# Mutations in a minibinder against a fungal ferritin-like protein

Target, a ferritin-like domain-containing protein from leotiomyceta: MKTFALTSALLAAVVSAAPTSLEKRNTTDIDPTILNYALTLEHLEAAFYHRGLAKFTKADFANAGFKDSRFYTNLKQVAADEATHVSALTATLKAAGQTAVKACKYDFGLTDPASFVDLASVLEGVGVSAYLGAASSITDKDYLTTAGSILTVEARHNAWIRREKNQFPFAQAFDTPLSFNAVYTLASGFITSCPKDNPALPVKAYASLSAGMSTRYHKGDNITFSVKSDSDLPTSDLYIAWPAVTGTIFVAASVENGQVVSTVPKGSAAGPAGQAYALLVKGNTELADENTIAGPAIVNIFV

Starting binder, 69 residues: MDMEVLALYFYIIVSDDDFDDGAVDKALDYLREKYGADDDDIDELLDYMREFYGLDDDATFDEIMDYLR

The site was a mostly helical surface spanning target His43 to Ala54 and Tyr72 to Ser87, with small alanines set among polar and charged side chains. All structures and binding changes were computed, not measured at the bench. Each mutant was compared with the parent sequence, meaning the best design up to that point. The starting binder could not be placed reliably on the target.

1. I12H put an imidazole in the binder's first helix, where Ile12 had no defined target contacts. The mutation was predicted to diminish binding. The mutant also lacked a reliable placement, so no contact could explain the loss.

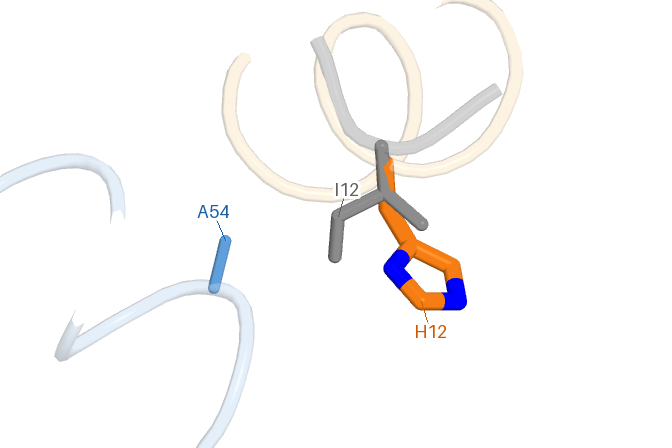
I12H near target Ala54, with the old binder laid onto the new pose; in the close-ups, old side chains are gray, new ones orange and target residues blue. Throughout, dashed lines are the polar contacts of just the one model drawn; the text follows the consensus of the predictions, so the two can differ.

2. D2N, K34R and Y53N altered a loop and the binder's second and third helices, at residues without established partners. The modelled interaction got weaker. Placement remained uncertain, and the starting sequence stayed the parent.

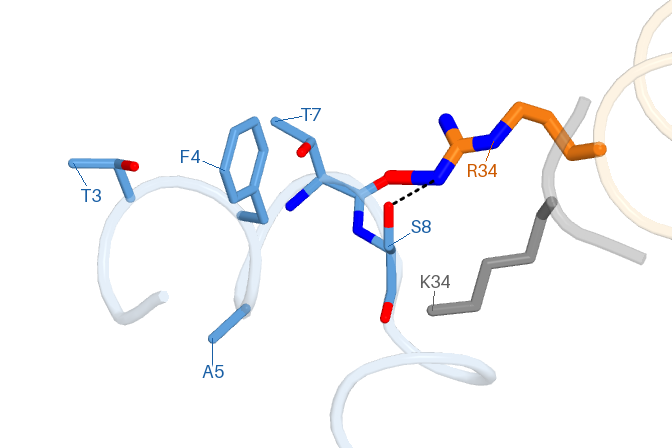
K34R, with target Thr3, Phe4, Ala5, Thr7 and Ser8.

3. Y11F removed the hydroxyl from binder Tyr11, which likewise had no defined contacts. This was predicted to boost binding, and the mutant became the parent sequence. The binder now took a definite position, with Phe11 against target Leu53 and Ala54. That nonpolar patch probably suited a ring with no hydroxyl to bury.

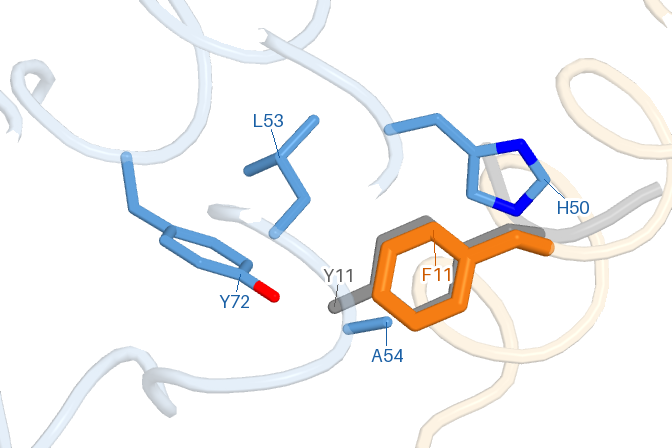
Y11F, with target His50, Leu53, Ala54 and Tyr72.

4. E4D, A7N and F52Y came together. Binder Glu4 had hydrogen-bonded to target His43, Ala7 had grazed His50, and Phe52 had rested on His50 and Arg51, with a backbone hydrogen bond to the latter. Predicted binding fell sharply, and the binder lost its defined position. A shorter acid may have missed His43, or added polar groups may have fitted poorly beside His50.

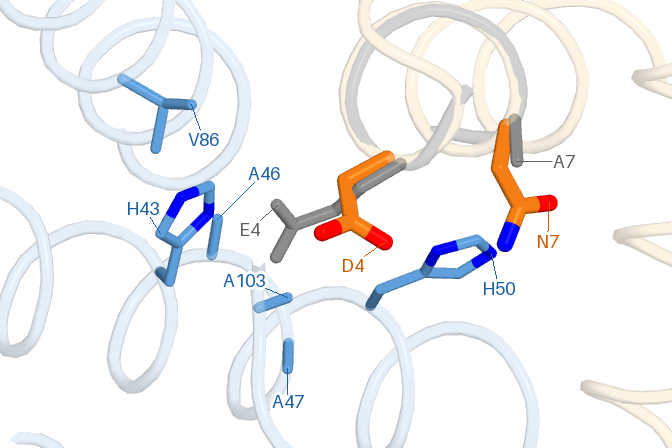
E4D and A7N laid onto the earlier design's pose, with target His43, Ala46, Ala47, His50 and Val86.

5. A7V, L8I and Y9L changed consecutive residues of the first helix. Ala7 had brushed target His50, Leu8 had contacted His50 and Ala79, and Tyr9 had hydrogen-bonded to Thr84 and the Ala80 backbone. The modelled interaction became much weaker, with no dependable placement. Leucine could not replace the tyrosine's hydrogen bonds, and adjacent beta-branched residues may have strained the helix.

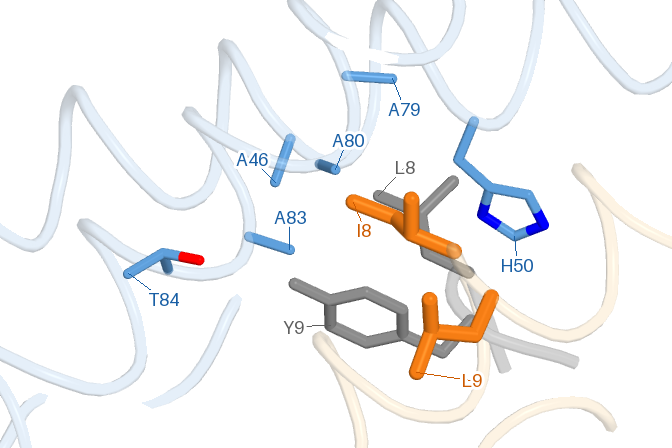
L8I and Y9L, with target Ala46, His50, Ala79, Ala80, Ala83 and Thr84.

6. E4N, L8E and F11D replaced the binder residues meeting target His43, His50 and Ala79, and Leu53 and Ala54, respectively. The set was predicted to diminish binding greatly, and no clear complex emerged. The cost of burying carboxylates against largely nonpolar surfaces was a likely cause, although no mutation was isolated.

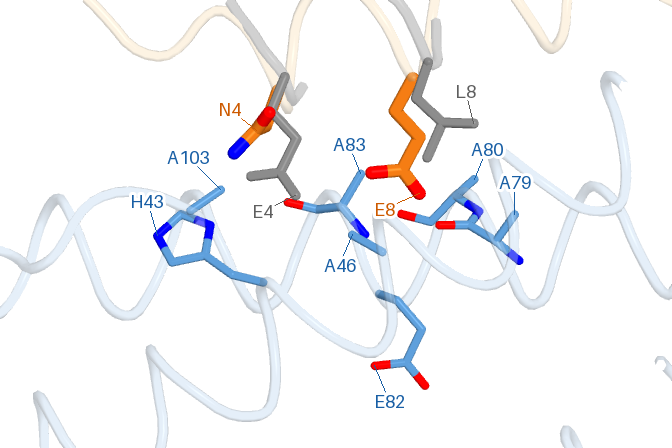
E4N and L8E laid onto the earlier design's pose, with target His43, Ala46, Ala79, Ala80, Glu82 and Ala83.

7. M3K, F11I and E63D were combined. Binder Phe11 had lain against target Leu53 and Ala54, while Met3 and Glu63 had no persistent partners. The modelled interaction got much stronger, and all three passed into the parent sequence. Ile11 met His50 and Leu53; Lys3 and Asp63 made no lasting contact. Leu8 gained Ala46 and Ala83, and Tyr9 gained Ala83 as Val5 lost it. The smaller residue at 11 may have let the helix sit closer, but the other mutations could also have contributed.

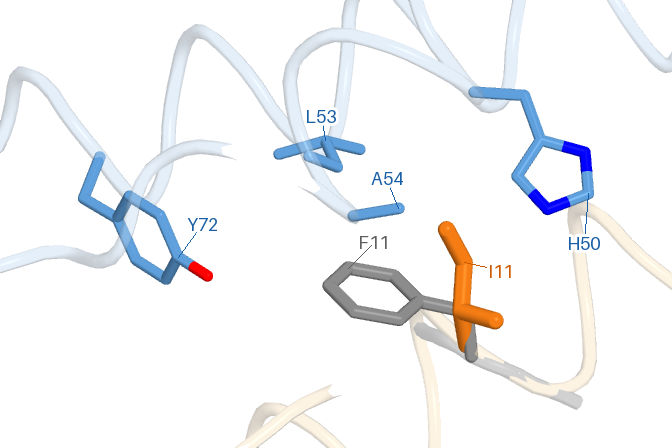
F11I, with target His50, Leu53, Ala54 and Tyr72.

8. I12L moved the branch point of binder Ile12, which had covered target Ala79 and Ala80. Predicted binding dropped steeply. Leu12 kept Ala80 but exchanged Ala79 for Lys76, and Tyr9 lost its contact with Ala80. In this background, leucine seemed to leave the alanines less well covered.

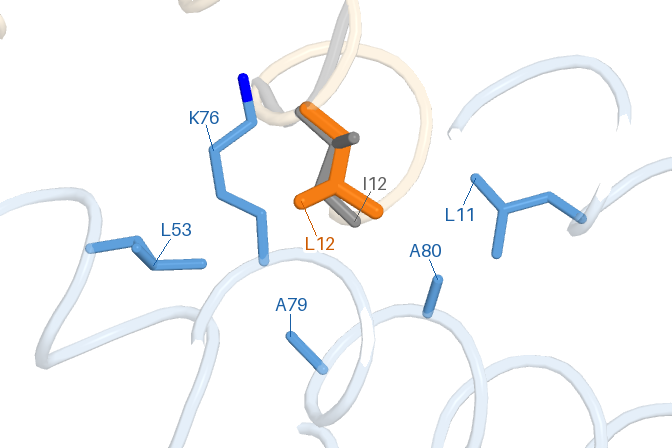
I12L, with the old binder laid onto the new pose and target Leu11, Leu53, Lys76, Ala79 and Ala80.

9. A7L, I11L and I12R altered one face of the first helix. Ala7 had lightly touched target His50, Ile11 had met His50 and Leu53, and Ile12 had lain over Ala79 and Ala80. A far weaker modelled interaction followed, and placement became unreliable. Arg12 would have brought charge onto the alanines near target Lys76, while Leu7 may have crowded His50.

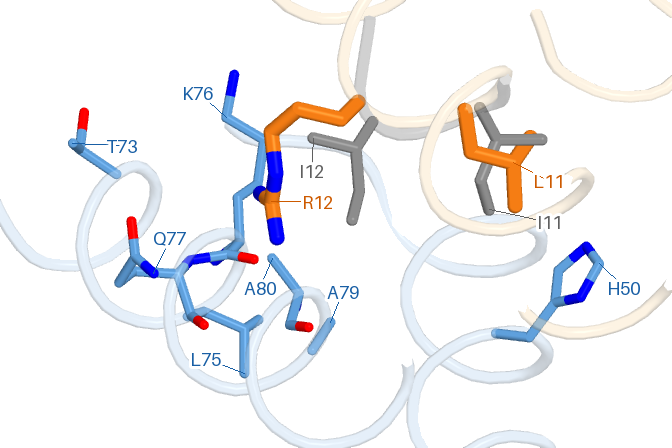
I12R and I11L laid onto the earlier design's pose, with target His50, Lys76, Gln77, Ala79 and Ala80.

10. E33K reversed a charge in the binder's second helix, where Glu33 had no lasting target contact. It was predicted to diminish binding severely, leaving no well-defined complex. The interface contacts did not explain this; an effect on the binder's own fold was possible.

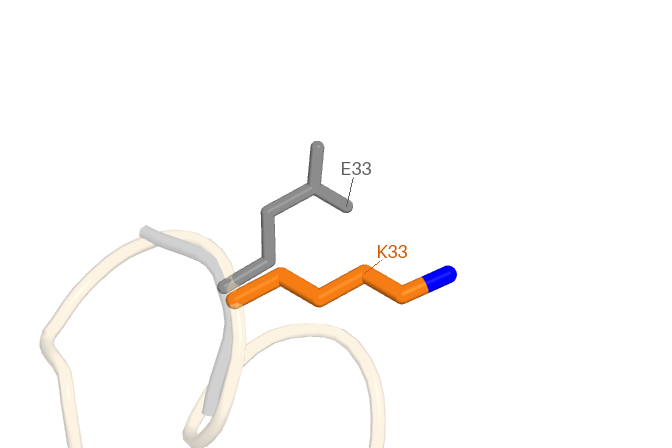
E33K laid onto the earlier design's pose, with no target residue near enough to draw.

11. Y9R, I12L and Y48F were made together. Binder Tyr9 had contacted target Ala80 and Ala83 and hydrogen-bonded to Thr84, Ile12 had covered Ala79 and Ala80, and Tyr48 had skimmed His50. The combination was predicted to boost binding and became the parent sequence. Arg9 lay along Ala83, hydrogen-bonding to its backbone and to Ser87. Leu12 spanned Lys76, Ala79 and Ala80, and Phe48 settled against His50. Asp2 took over His43 from Glu4, which gained Ala47, while Leu8 lost Ala83. Since I12L alone had fared badly, its companions probably offset it or shifted the helix to accommodate it.

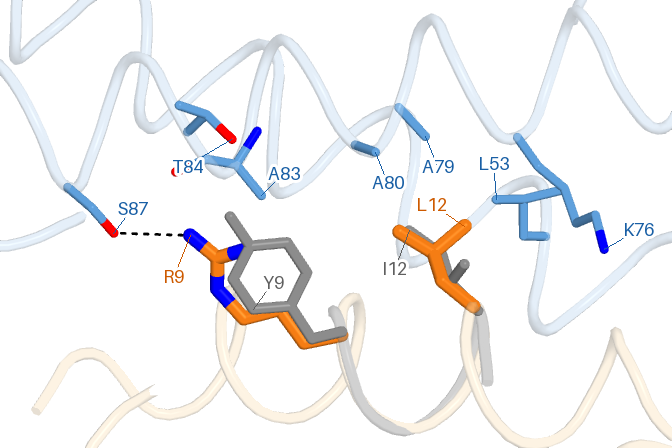
I12L and Y9R, with target Lys76, Ala79, Ala80, Ala83, Thr84 and Ser87.

12. V5T exchanged a methyl for a hydroxyl on binder Val5, which had nestled against target Ala83 and Val86. The modelled interaction weakened greatly, and the binder's position became uncertain. With shape nearly unchanged, the likely problem was a polar group in a hydrophobic contact.

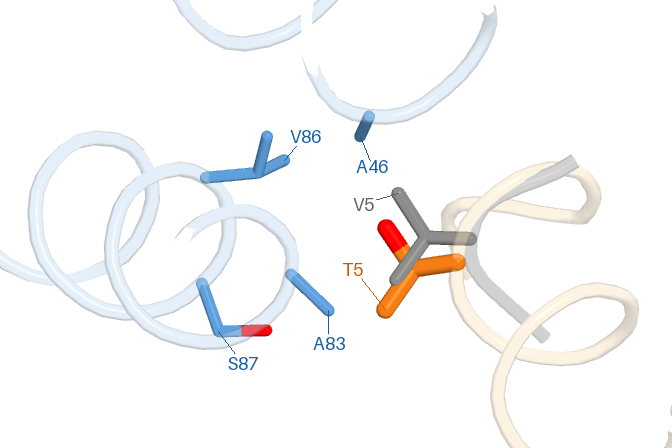
V5T laid onto the earlier design's pose, with target Ala46, Ala83, Val86 and Ser87.

13. D2Y, L8Q and R9Q replaced binder Asp2, hydrogen-bonded to target His43; Leu8, against Ala46, His50 and Ala79; and Arg9, bonded to Ser87 and the Ala83 backbone. They were predicted to diminish binding substantially, and no reliable placement survived. Gln8 would have made the centre of the interface polar, and the other mutations may have broken hydrogen bonds at its edge.

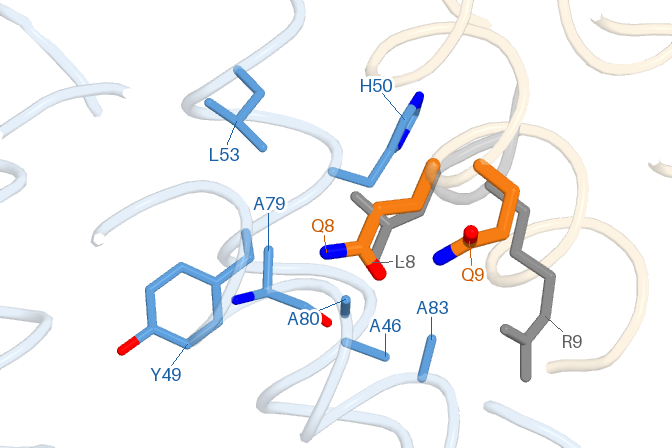
L8Q and R9Q laid onto the earlier design's pose, with target Ala46, His50, Leu53, Ala79, Ala80 and Ala83.

14. E4F, V5I and F52D came next. Binder Glu4 had touched target Ala47, hydrogen-bonded to His50 and formed a salt bridge with Arg51. Val5 had met Ala83 and Val86, and Phe52 had leaned on His50 and Arg51. The modelled interaction got far weaker, without a trustworthy arrangement of the chains. Losing the salt bridge or the aromatic cover was a plausible cause, as was crowding by Ile5.

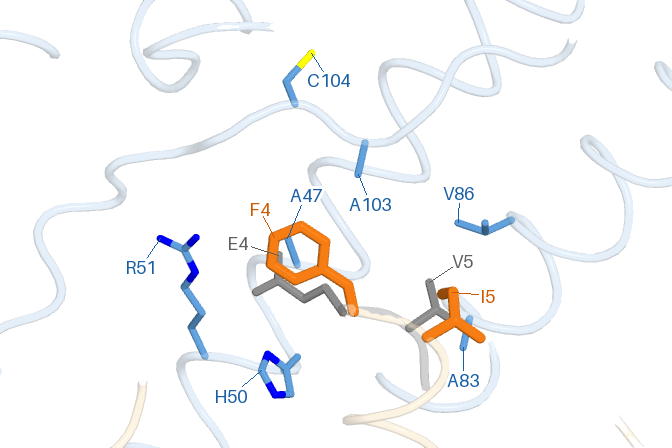
E4F and V5I, with target Ala47, His50, Arg51, Ala83 and Val86.

15. F48H substituted an imidazole for the binder phenyl ring resting on target His50. Predicted binding declined sharply, and the binder no longer held a definite position. Histidine, smaller and more polar, probably covered His50 less effectively.

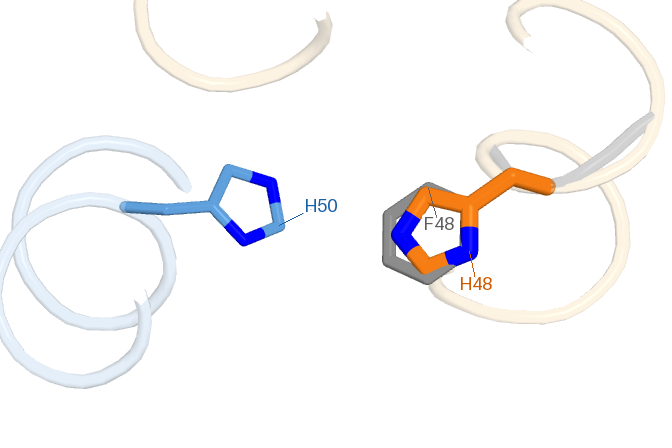
F48H laid onto the earlier design's pose, with target His50.

Mutant 11 was the best overall, with a confidently modelled interface and far stronger predicted binding than the start. It carried M3K, Y9R, Y11I, I12L, Y48F and E63D.

Final binder: MDKEVLALRFILIVSDDDFDDGAVDKALDYLREKYGADDDDIDELLDFMREFYGLDDDATFDDIMDYLR

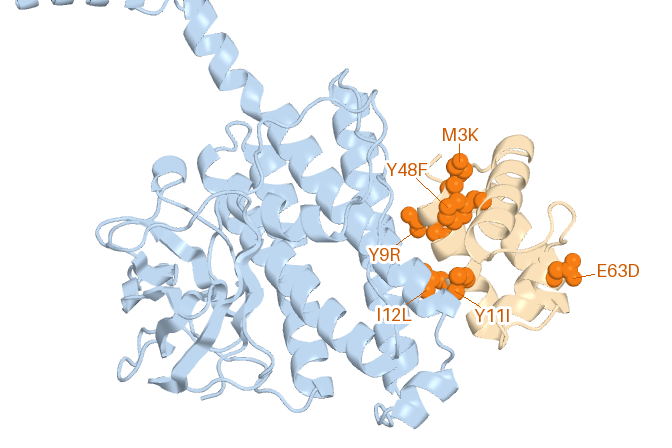
The final complex, with the target pale blue, the binder pale orange and side chains that differ from the start as orange spheres.

The predictions favored a first helix presenting aliphatic side chains to the target's alanine-rich surface: Val5 at Ala83 and Val86, Leu8 at Ala46, His50 and Ala79, Ile11 finally at Ala54, and Leu12 at Lys76, Ala79 and Ala80. Leucine at 12 was favored only alongside Arg9 and Phe48. Target His50 was also surrounded by the binder's small Ala7 and aromatic Phe48, Phe52 and Tyr53, the last donating or accepting a hydrogen bond.

Around this core, the favored design paired binder Asp2 with target His43, Glu4 with His50 and Arg51, and Arg9 with Ser87 and the Ala83 backbone. Ser15 and Asp16 engaged target Lys76, though neither was varied.

The predictions argued most directly against a hydroxyl at binder position 5, histidine at 48 and lysine at 33. Polar or charged residues at 8, 11 and 12, larger residues at 7 and replacements for Glu4 or Phe52 also looked unfavorable, although that evidence came mostly from combined mutations.